The target was an antibiotic biosynthesis monooxygenase from Ponticaulis sp., and the binder was a nanobody. Residues are numbered sequentially along each chain as shown.

Target sequence: MECAMLYLVARLTPQPDLFEETRTSVAGIVEPTRKEKGCLRFELHSDDEHLYLVEAWEDEAALEFHYAQDYTRMVMTANEARLEGPPRIEKMHLVA

Starting nanobody: QVQLQESGGGLVQPGGSLRLSCTASESILFLQSVGWYRQISGKERELVARISRSGLRIDYSDSVKGRFTITRDNTKNTVYLQMNSLKRGDTAVYYCNALEWYGDDLVDIWGQGTQVTVSS

All structures here are computed models, and whether a swap strengthened, weakened or preserved binding was likewise a computational judgment, not a measurement.

### Candidate 1: D to Y at position 104

Summary: D to Y at position 104 and binding to the target. Predicted direction: downward. The swap, in the third complementarity-determining region (CDR3) of the binder, replaced a small acidic side chain with a large, uncharged aromatic one. Neither the baseline nor the candidate gave a complex model reliable enough to read contacts from. Loss of the negative charge may have mattered, but no contact was available to test that. D104 was retained.

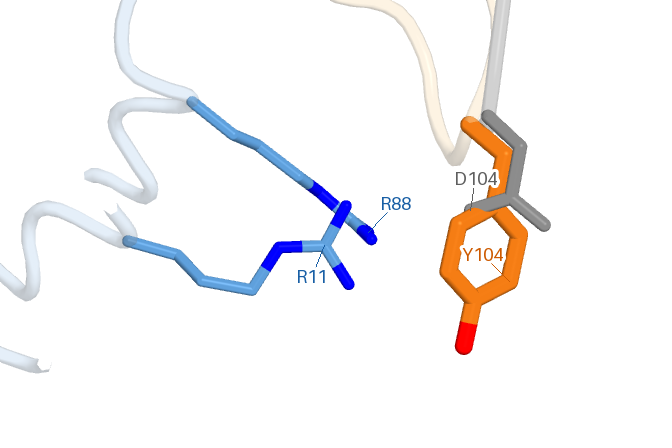
Close-up of D to Y at position 104 of the binder, with the old side chain in gray, the new one in orange, and target residues R11 and R88 in blue. Each close-up shows one of several predicted models, with close polar atoms joined by dashes; the text follows the consensus of the predictions, so the two can differ.

### Candidate 2: L to F at position 56

Against the baseline, L to F at position 56 was predicted to tie on binding. This residue lies in CDR2 of the binder, and the swap exchanged a branched aliphatic side chain for a bulkier aromatic one. Both are hydrophobic, which may be why the prediction hardly moved. The modelled placement of the binder was still too uncertain to say what either side chain touched. The baseline kept L56.

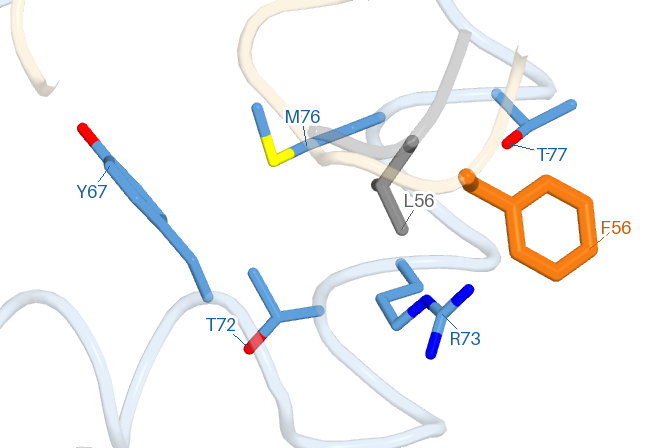
Close-up of L to F at position 56 of the binder, with target residues Y67, T72, R73, M76 and T77.

### Candidate 3: S to D at position 54

Binding strength for the S to D variant at position 54 was predicted to be level with the baseline. The swap put a negative charge in place of a small hydroxyl group, also in CDR2 of the binder. Without a trustworthy model of the complex, the contacts before and after could not be compared, and the result stands unexplained. S54 remained in the baseline.

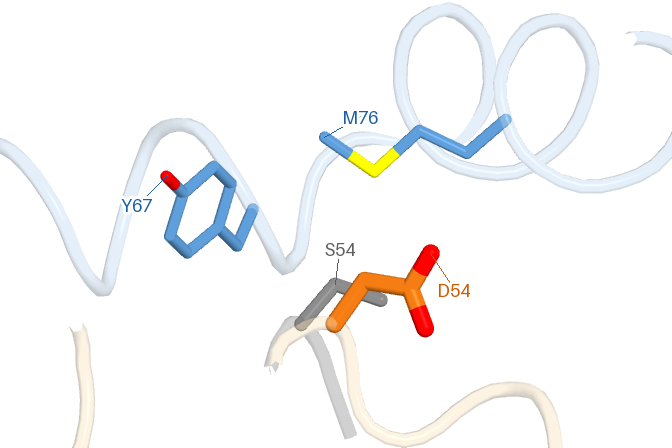
Close-up of S to D at position 54 of the binder, with target residues Y67 and M76.

### Candidate 4: L to F at position 106

Summary: L to F at position 106 and binding to the target. Predicted direction: downward. Position 106 is in CDR3 of the binder. The swap kept the hydrophobic character but added an aromatic ring, so the larger size may have been the problem. That is only a suggestion, since the modelled interface remained unreliable with either residue. The baseline kept L106.

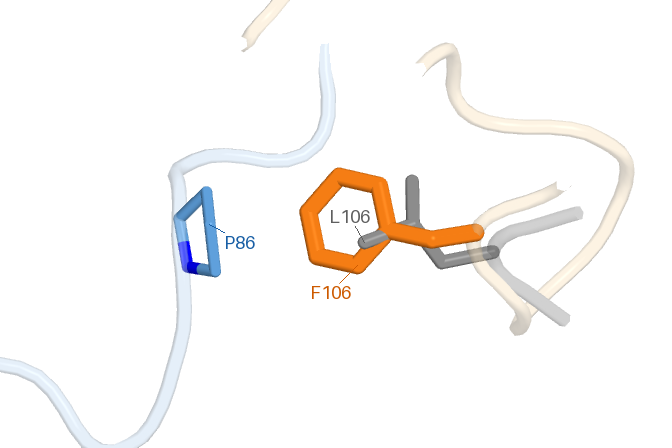
Close-up of L to F at position 106 of the binder, with target residue P86.

### Candidate 5: L to M at position 56

Against the baseline, L to M at position 56 was predicted to tie on binding. The CDR2 side chain went from branched to linear and flexible while staying hydrophobic, and that shared character may account for the unchanged prediction. Contacts could not be assigned with confidence for either version. L56 was kept.

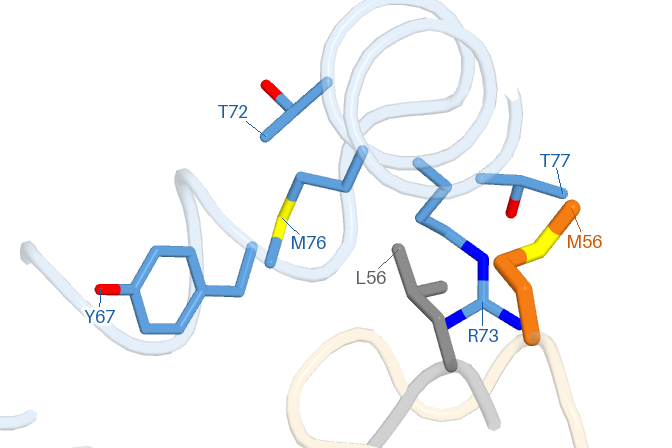
Close-up of L to M at position 56 of the binder, with target residues Y67, T72, R73, M76 and T77.

### Candidate 6: S to V at position 54

Binding strength for the S to V variant at position 54 was predicted to be higher than for the baseline. The serine in CDR2 had no dependable modelled contacts. The valine was placed with more confidence, resting against Y67 and M76 in the target's helices. A nonpolar side chain probably suits this largely hydrophobic pair better than a small polar one. V54 was carried forward into the new baseline.

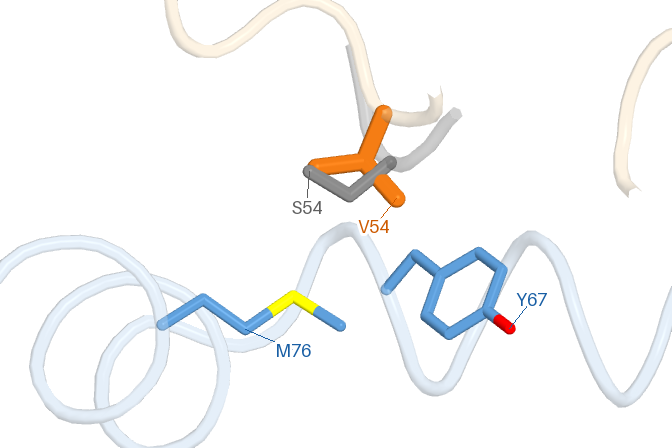
Close-up of S to V at position 54 of the binder, with target residues Y67 and M76.

### Candidate 7: I to L at position 28 and L to E at position 99

Summary: I to L at position 28 with L to E at position 99, and binding to the target. Predicted direction: upward. Position 28 is in CDR1 of the binder and position 99 in CDR3. Neither residue held a steady contact with the target before or after its swap.

The changes appeared elsewhere. The binder's F30 gained contact with L6 of the target but lost L63, Q32 lost a hydrogen bond to the backbone of P87, and L106 no longer rested on P86. These shifts do not explain the gain, and the two swaps cannot be credited separately. Both L28 and E99 were carried forward.

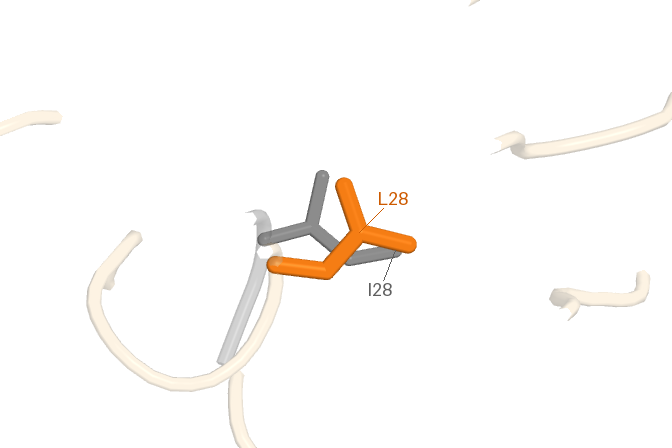
Close-up of I to L at position 28 of the binder, where no target residue is close enough to be drawn.

### Candidate 8: L to I at position 56

Against the baseline, L to I at position 56 was predicted to tie on binding. In CDR2, L56 had rested on M76 and T77 of the target. I56 kept T77 but touched R73 instead of M76. The two side chains are similar in size and both nonpolar, so a near-equal exchange of contacts is plausible. L56 stayed in the baseline.

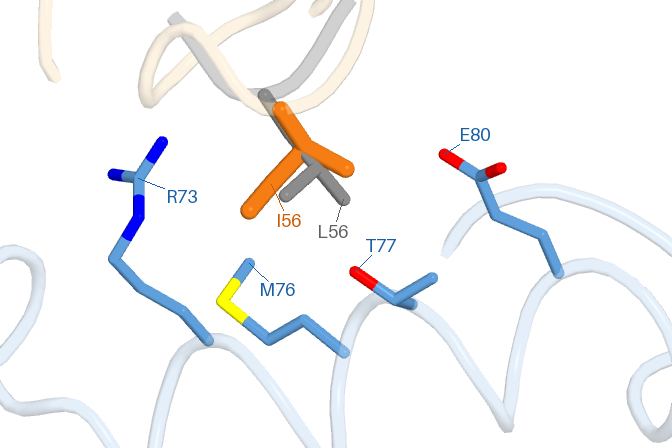
Close-up of L to I at position 56 of the binder, with target residues R73, M76, T77 and E80.

### Candidate 9: S to N at position 27

Binding strength for the S to N variant at position 27 was predicted to be lower than for the baseline. In CDR1 of the binder, S27 made a hydrogen bond to E60 in a target helix. N27 preserved that bond and also packed against E60, so the listed contacts looked richer, not poorer. They do not explain the loss. S27 was retained.

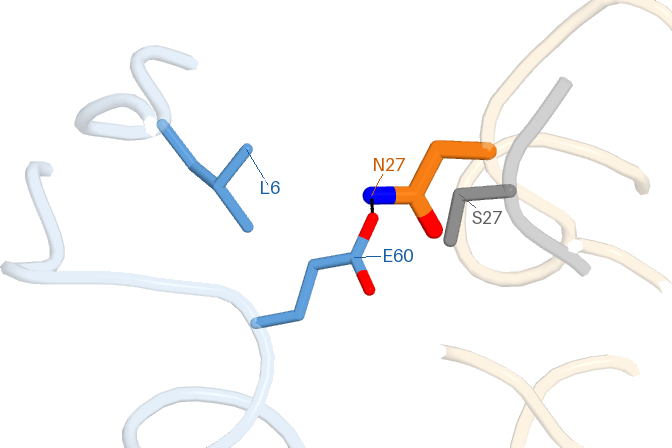
Close-up of S to N at position 27 of the binder, with target residues L6 and E60.

### Candidate 10: Q to N at position 32

Summary: Q to N at position 32 and binding to the target. Predicted direction: upward. This CDR1 swap shortened the side chain but kept its amide group. Both Q32 and N32 lay against P86 in a target loop. With asparagine in place, the binder's L106 also packed on P86. The smaller side chain may have left more room for that leucine. N32 was carried forward.

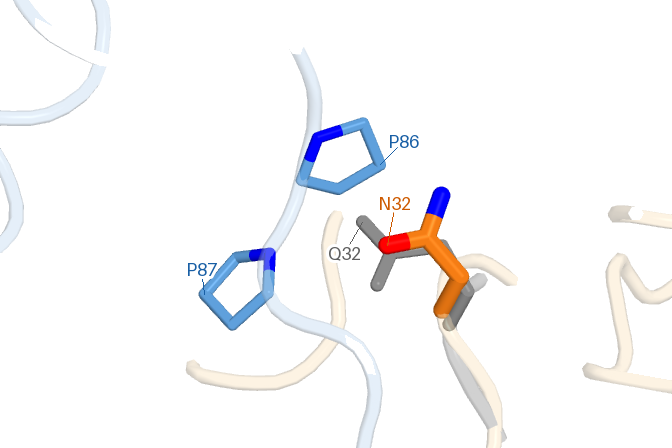
Close-up of Q to N at position 32 of the binder, with target residues P86 and P87.

### Candidate 11: L to M at position 29 and L to T at position 56

Against the baseline, the pair L to M at position 29 and L to T at position 56 was predicted to lose on binding. In CDR1, M29 kept the contacts of L29 with E60, L63 and Y67 and added E64. In CDR2, T56 kept R73, lost M76 and gained a hydrogen bond to E80.

Nearby, the backbone of G55 gained a hydrogen bond to R73, while R57 of the binder lost its salt bridge with E80. Loss of that charge pairing, along with the hydrophobic contact to M76, may have outweighed the gains. The swaps were not tested apart, so neither can be blamed alone. L29 and L56 were kept.

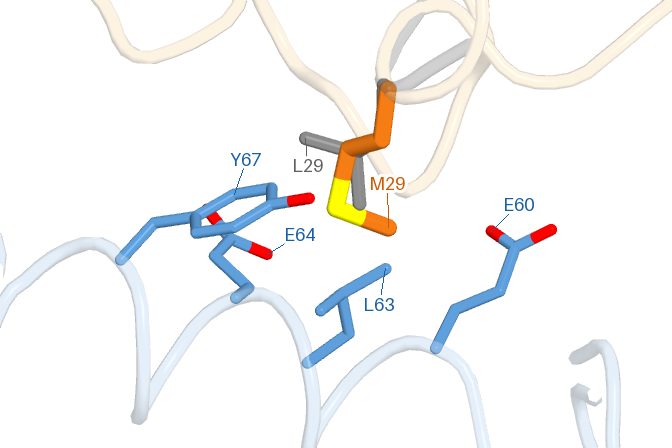
Close-up of L to M at position 29 of the binder, with target residues E60, L63, E64 and Y67.

### Candidate 12: N to L at position 32

Binding strength for the N to L variant at position 32 was predicted to be lower than for the baseline. Both side chains rested on P86, so the direct contact in CDR1 was preserved. Elsewhere, however, D104 of the binder lost its salt bridge with R11 of the target. That lost pairing of opposite charges offers a reasonable explanation for the decline. N32 stayed.

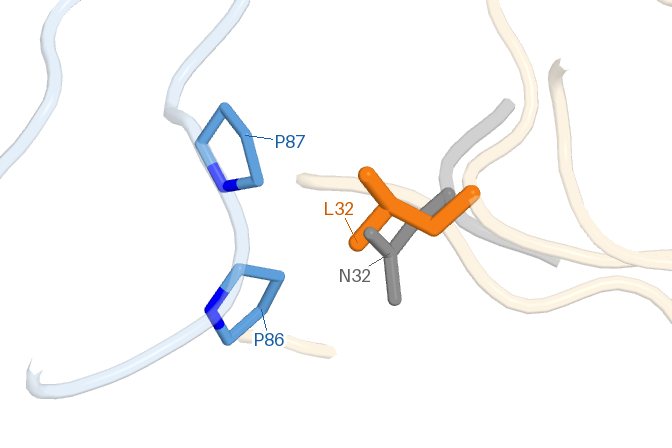
Close-up of N to L at position 32 of the binder, with target residues P86 and P87.

### Candidate 13: S to D at position 52

Summary: S to D at position 52 and binding to the target. Predicted direction: upward. In CDR2 of the binder, S52 had no steady contact with the target. D52 came near E80, another negative charge, which by itself would be expected to be unfavorable. At the same time, the backbone of G55 gained a hydrogen bond to R73. That bond may have contributed to the gain, but the contacts do not fully account for it. D52 was carried forward.

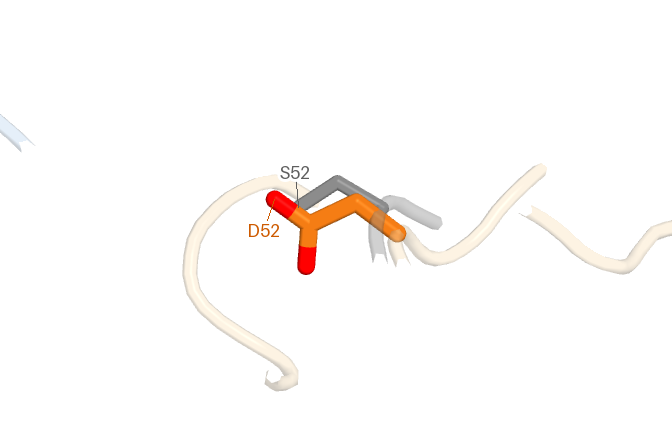
Close-up of S to D at position 52 of the binder, where no target residue is close enough to be drawn.

### Candidate 14: G to E at position 55 and L to W at position 56

Against the baseline, the pair G to E at position 55 and L to W at position 56 was predicted to lose on binding by a large margin. In CDR2, the backbone hydrogen bond from G55 to R73 gave way to side-chain contacts from E55: packing and a salt bridge with R73, and a hydrogen bond to T77. W56 gave up R73, M76 and T77 and rested on Y67 instead.

V54 moved from Y67 to E80, and E26 of the binder formed a salt bridge with K91. The bulky tryptophan may have disturbed the hydrophobic packing, at a cost the new charge pairs did not repay. Since the swaps came together, their shares are unknown. G55 and L56 were retained.

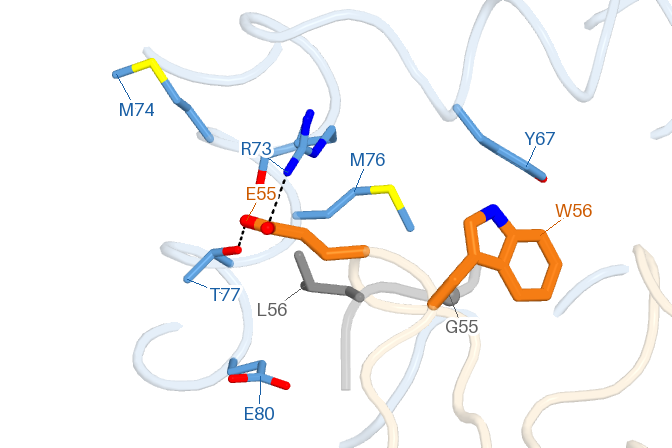
Close-up of G to E at position 55 and L to W at position 56 of the binder, with target residues Y67, R73, M74, M76, T77 and E80.

### Candidate 15: G to N at position 103 and D to S at position 104

Binding strength for the variant with G to N at position 103 and D to S at position 104 was predicted to be lower than for the baseline. In CDR3, G103 had made only slight contact with R88, whereas N103 formed a backbone hydrogen bond to it. D104 had formed salt bridges with R11 and R88, and S104 kept only a glancing contact with R88. Losing the negative charge beside two arginines is the likeliest cause, though the pair does not isolate it. G103 and D104 were kept.

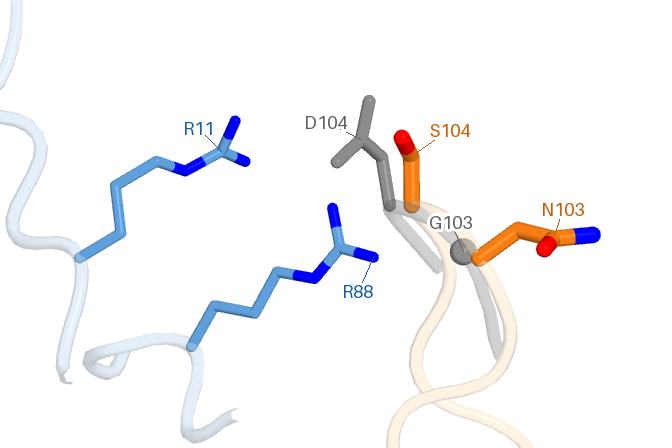
Close-up of G to N at position 103 and D to S at position 104 of the binder, with target residues R11 and R88.

### Candidate 16: L to I at position 56

Summary: L to I at position 56 and binding to the target. Predicted direction: none. This swap was repeated on the updated baseline. L56 and I56 both packed on R73, M76 and T77, and the matching contacts agree with the level prediction. The baseline kept L56.

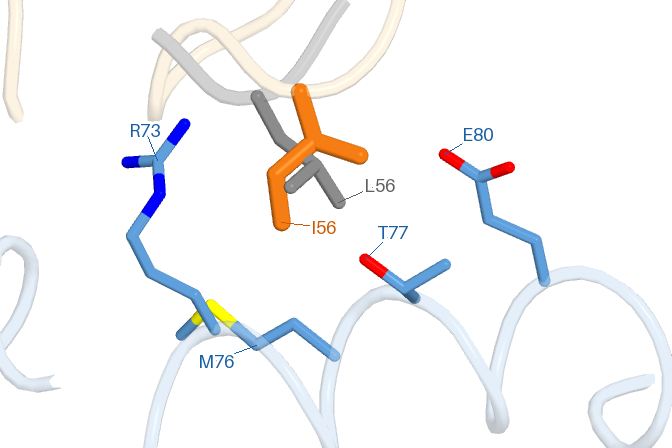
Close-up of L to I at position 56 of the binder, with target residues R73, M76, T77 and E80.

### Candidate 17: L to F at position 29 and N to D at position 32

Against the baseline, the pair L to F at position 29 and N to D at position 32 was predicted to lose on binding by a large margin. In CDR1, F29 kept E60, L63 and Y67 and added E64, while D32 still rested on P86. The losses lay elsewhere: L56 no longer touched T77, and the framework residue N74 lost both its hydrogen bond to E64 and its packing there. The larger phenylalanine, now touching E64, may have displaced N74, but the pair leaves each swap's share unresolved. L29 and N32 were kept.

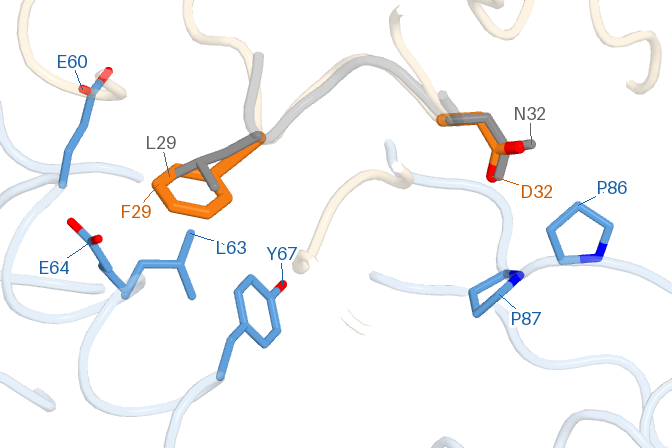
Close-up of L to F at position 29 and N to D at position 32 of the binder, with target residues E60, L63, E64, Y67, P86 and P87.

### The final design

The best design was candidate 13, which carried V54, L28, E99, N32 and D52. Its predicted binding was far better than that of the starting nanobody, and its interface was modelled with confidence.

Final nanobody: QVQLQESGGGLVQPGGSLRLSCTASESLLFLNSVGWYRQISGKERELVARIDRVGLRIDYSDSVKGRFTITRDNTKNTVYLQMNSLKRGDTAVYYCNAEEWYGDDLVDIWGQGTQVTVSS

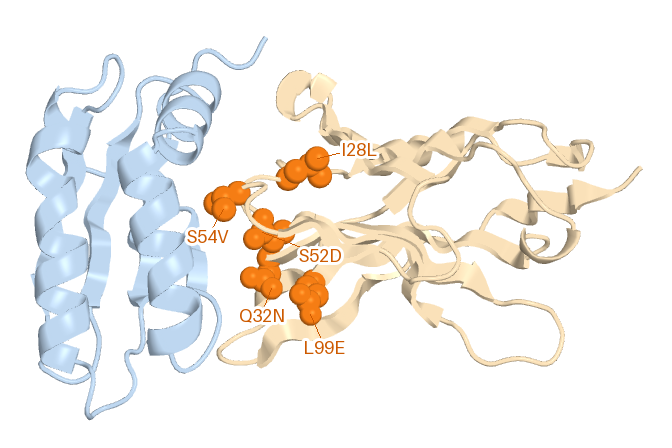
The whole final complex, with the target in pale blue, the binder in pale orange, and side chains that differ from the start as orange spheres.

### What this target wants from a binder

The predictions favor a hydrophobic center flanked by charge pairs. In CDR2, position 54 favored valine against Y67 and M76 over serine, and aspartate there brought no gain. Position 56 accepted leucine or isoleucine over R73, M76 and T77. Phenylalanine and methionine also tied there, though before the interface could be modelled reliably. Threonine and tryptophan appeared only in losing pairs, so the case against them is suggestive.

In CDR1, leucine at position 29 packed on E60, L63 and Y67, and both pairs that replaced it lost. Serine at 27 was preferred to asparagine, for reasons the contacts do not show. At 32, asparagine beside P86 was favored over glutamine and leucine; aspartate was tried only within a losing pair.

In CDR3, an acidic residue at 104 suits R11 and R88, and both candidates that removed its charge were predicted to be weaker, one of them as part of a pair. Leucine at 106, beside P86, was favored over phenylalanine.

Several apparent supports were never varied: F30 on L8, I89 and K91; R53 with Y67 and I89; R57 paired with E80; N74 with E64; and W101 over P86, P87 and R88. Keeping them is prudent, not proven. The gains from D52 and from the L28 and E99 pair are also best kept without a firm explanation. The main things to avoid are losing the charge at 104, adding bulk at 106, and assuming that extra contacts mean stronger binding, since several candidates gained contacts and were still predicted to be weaker.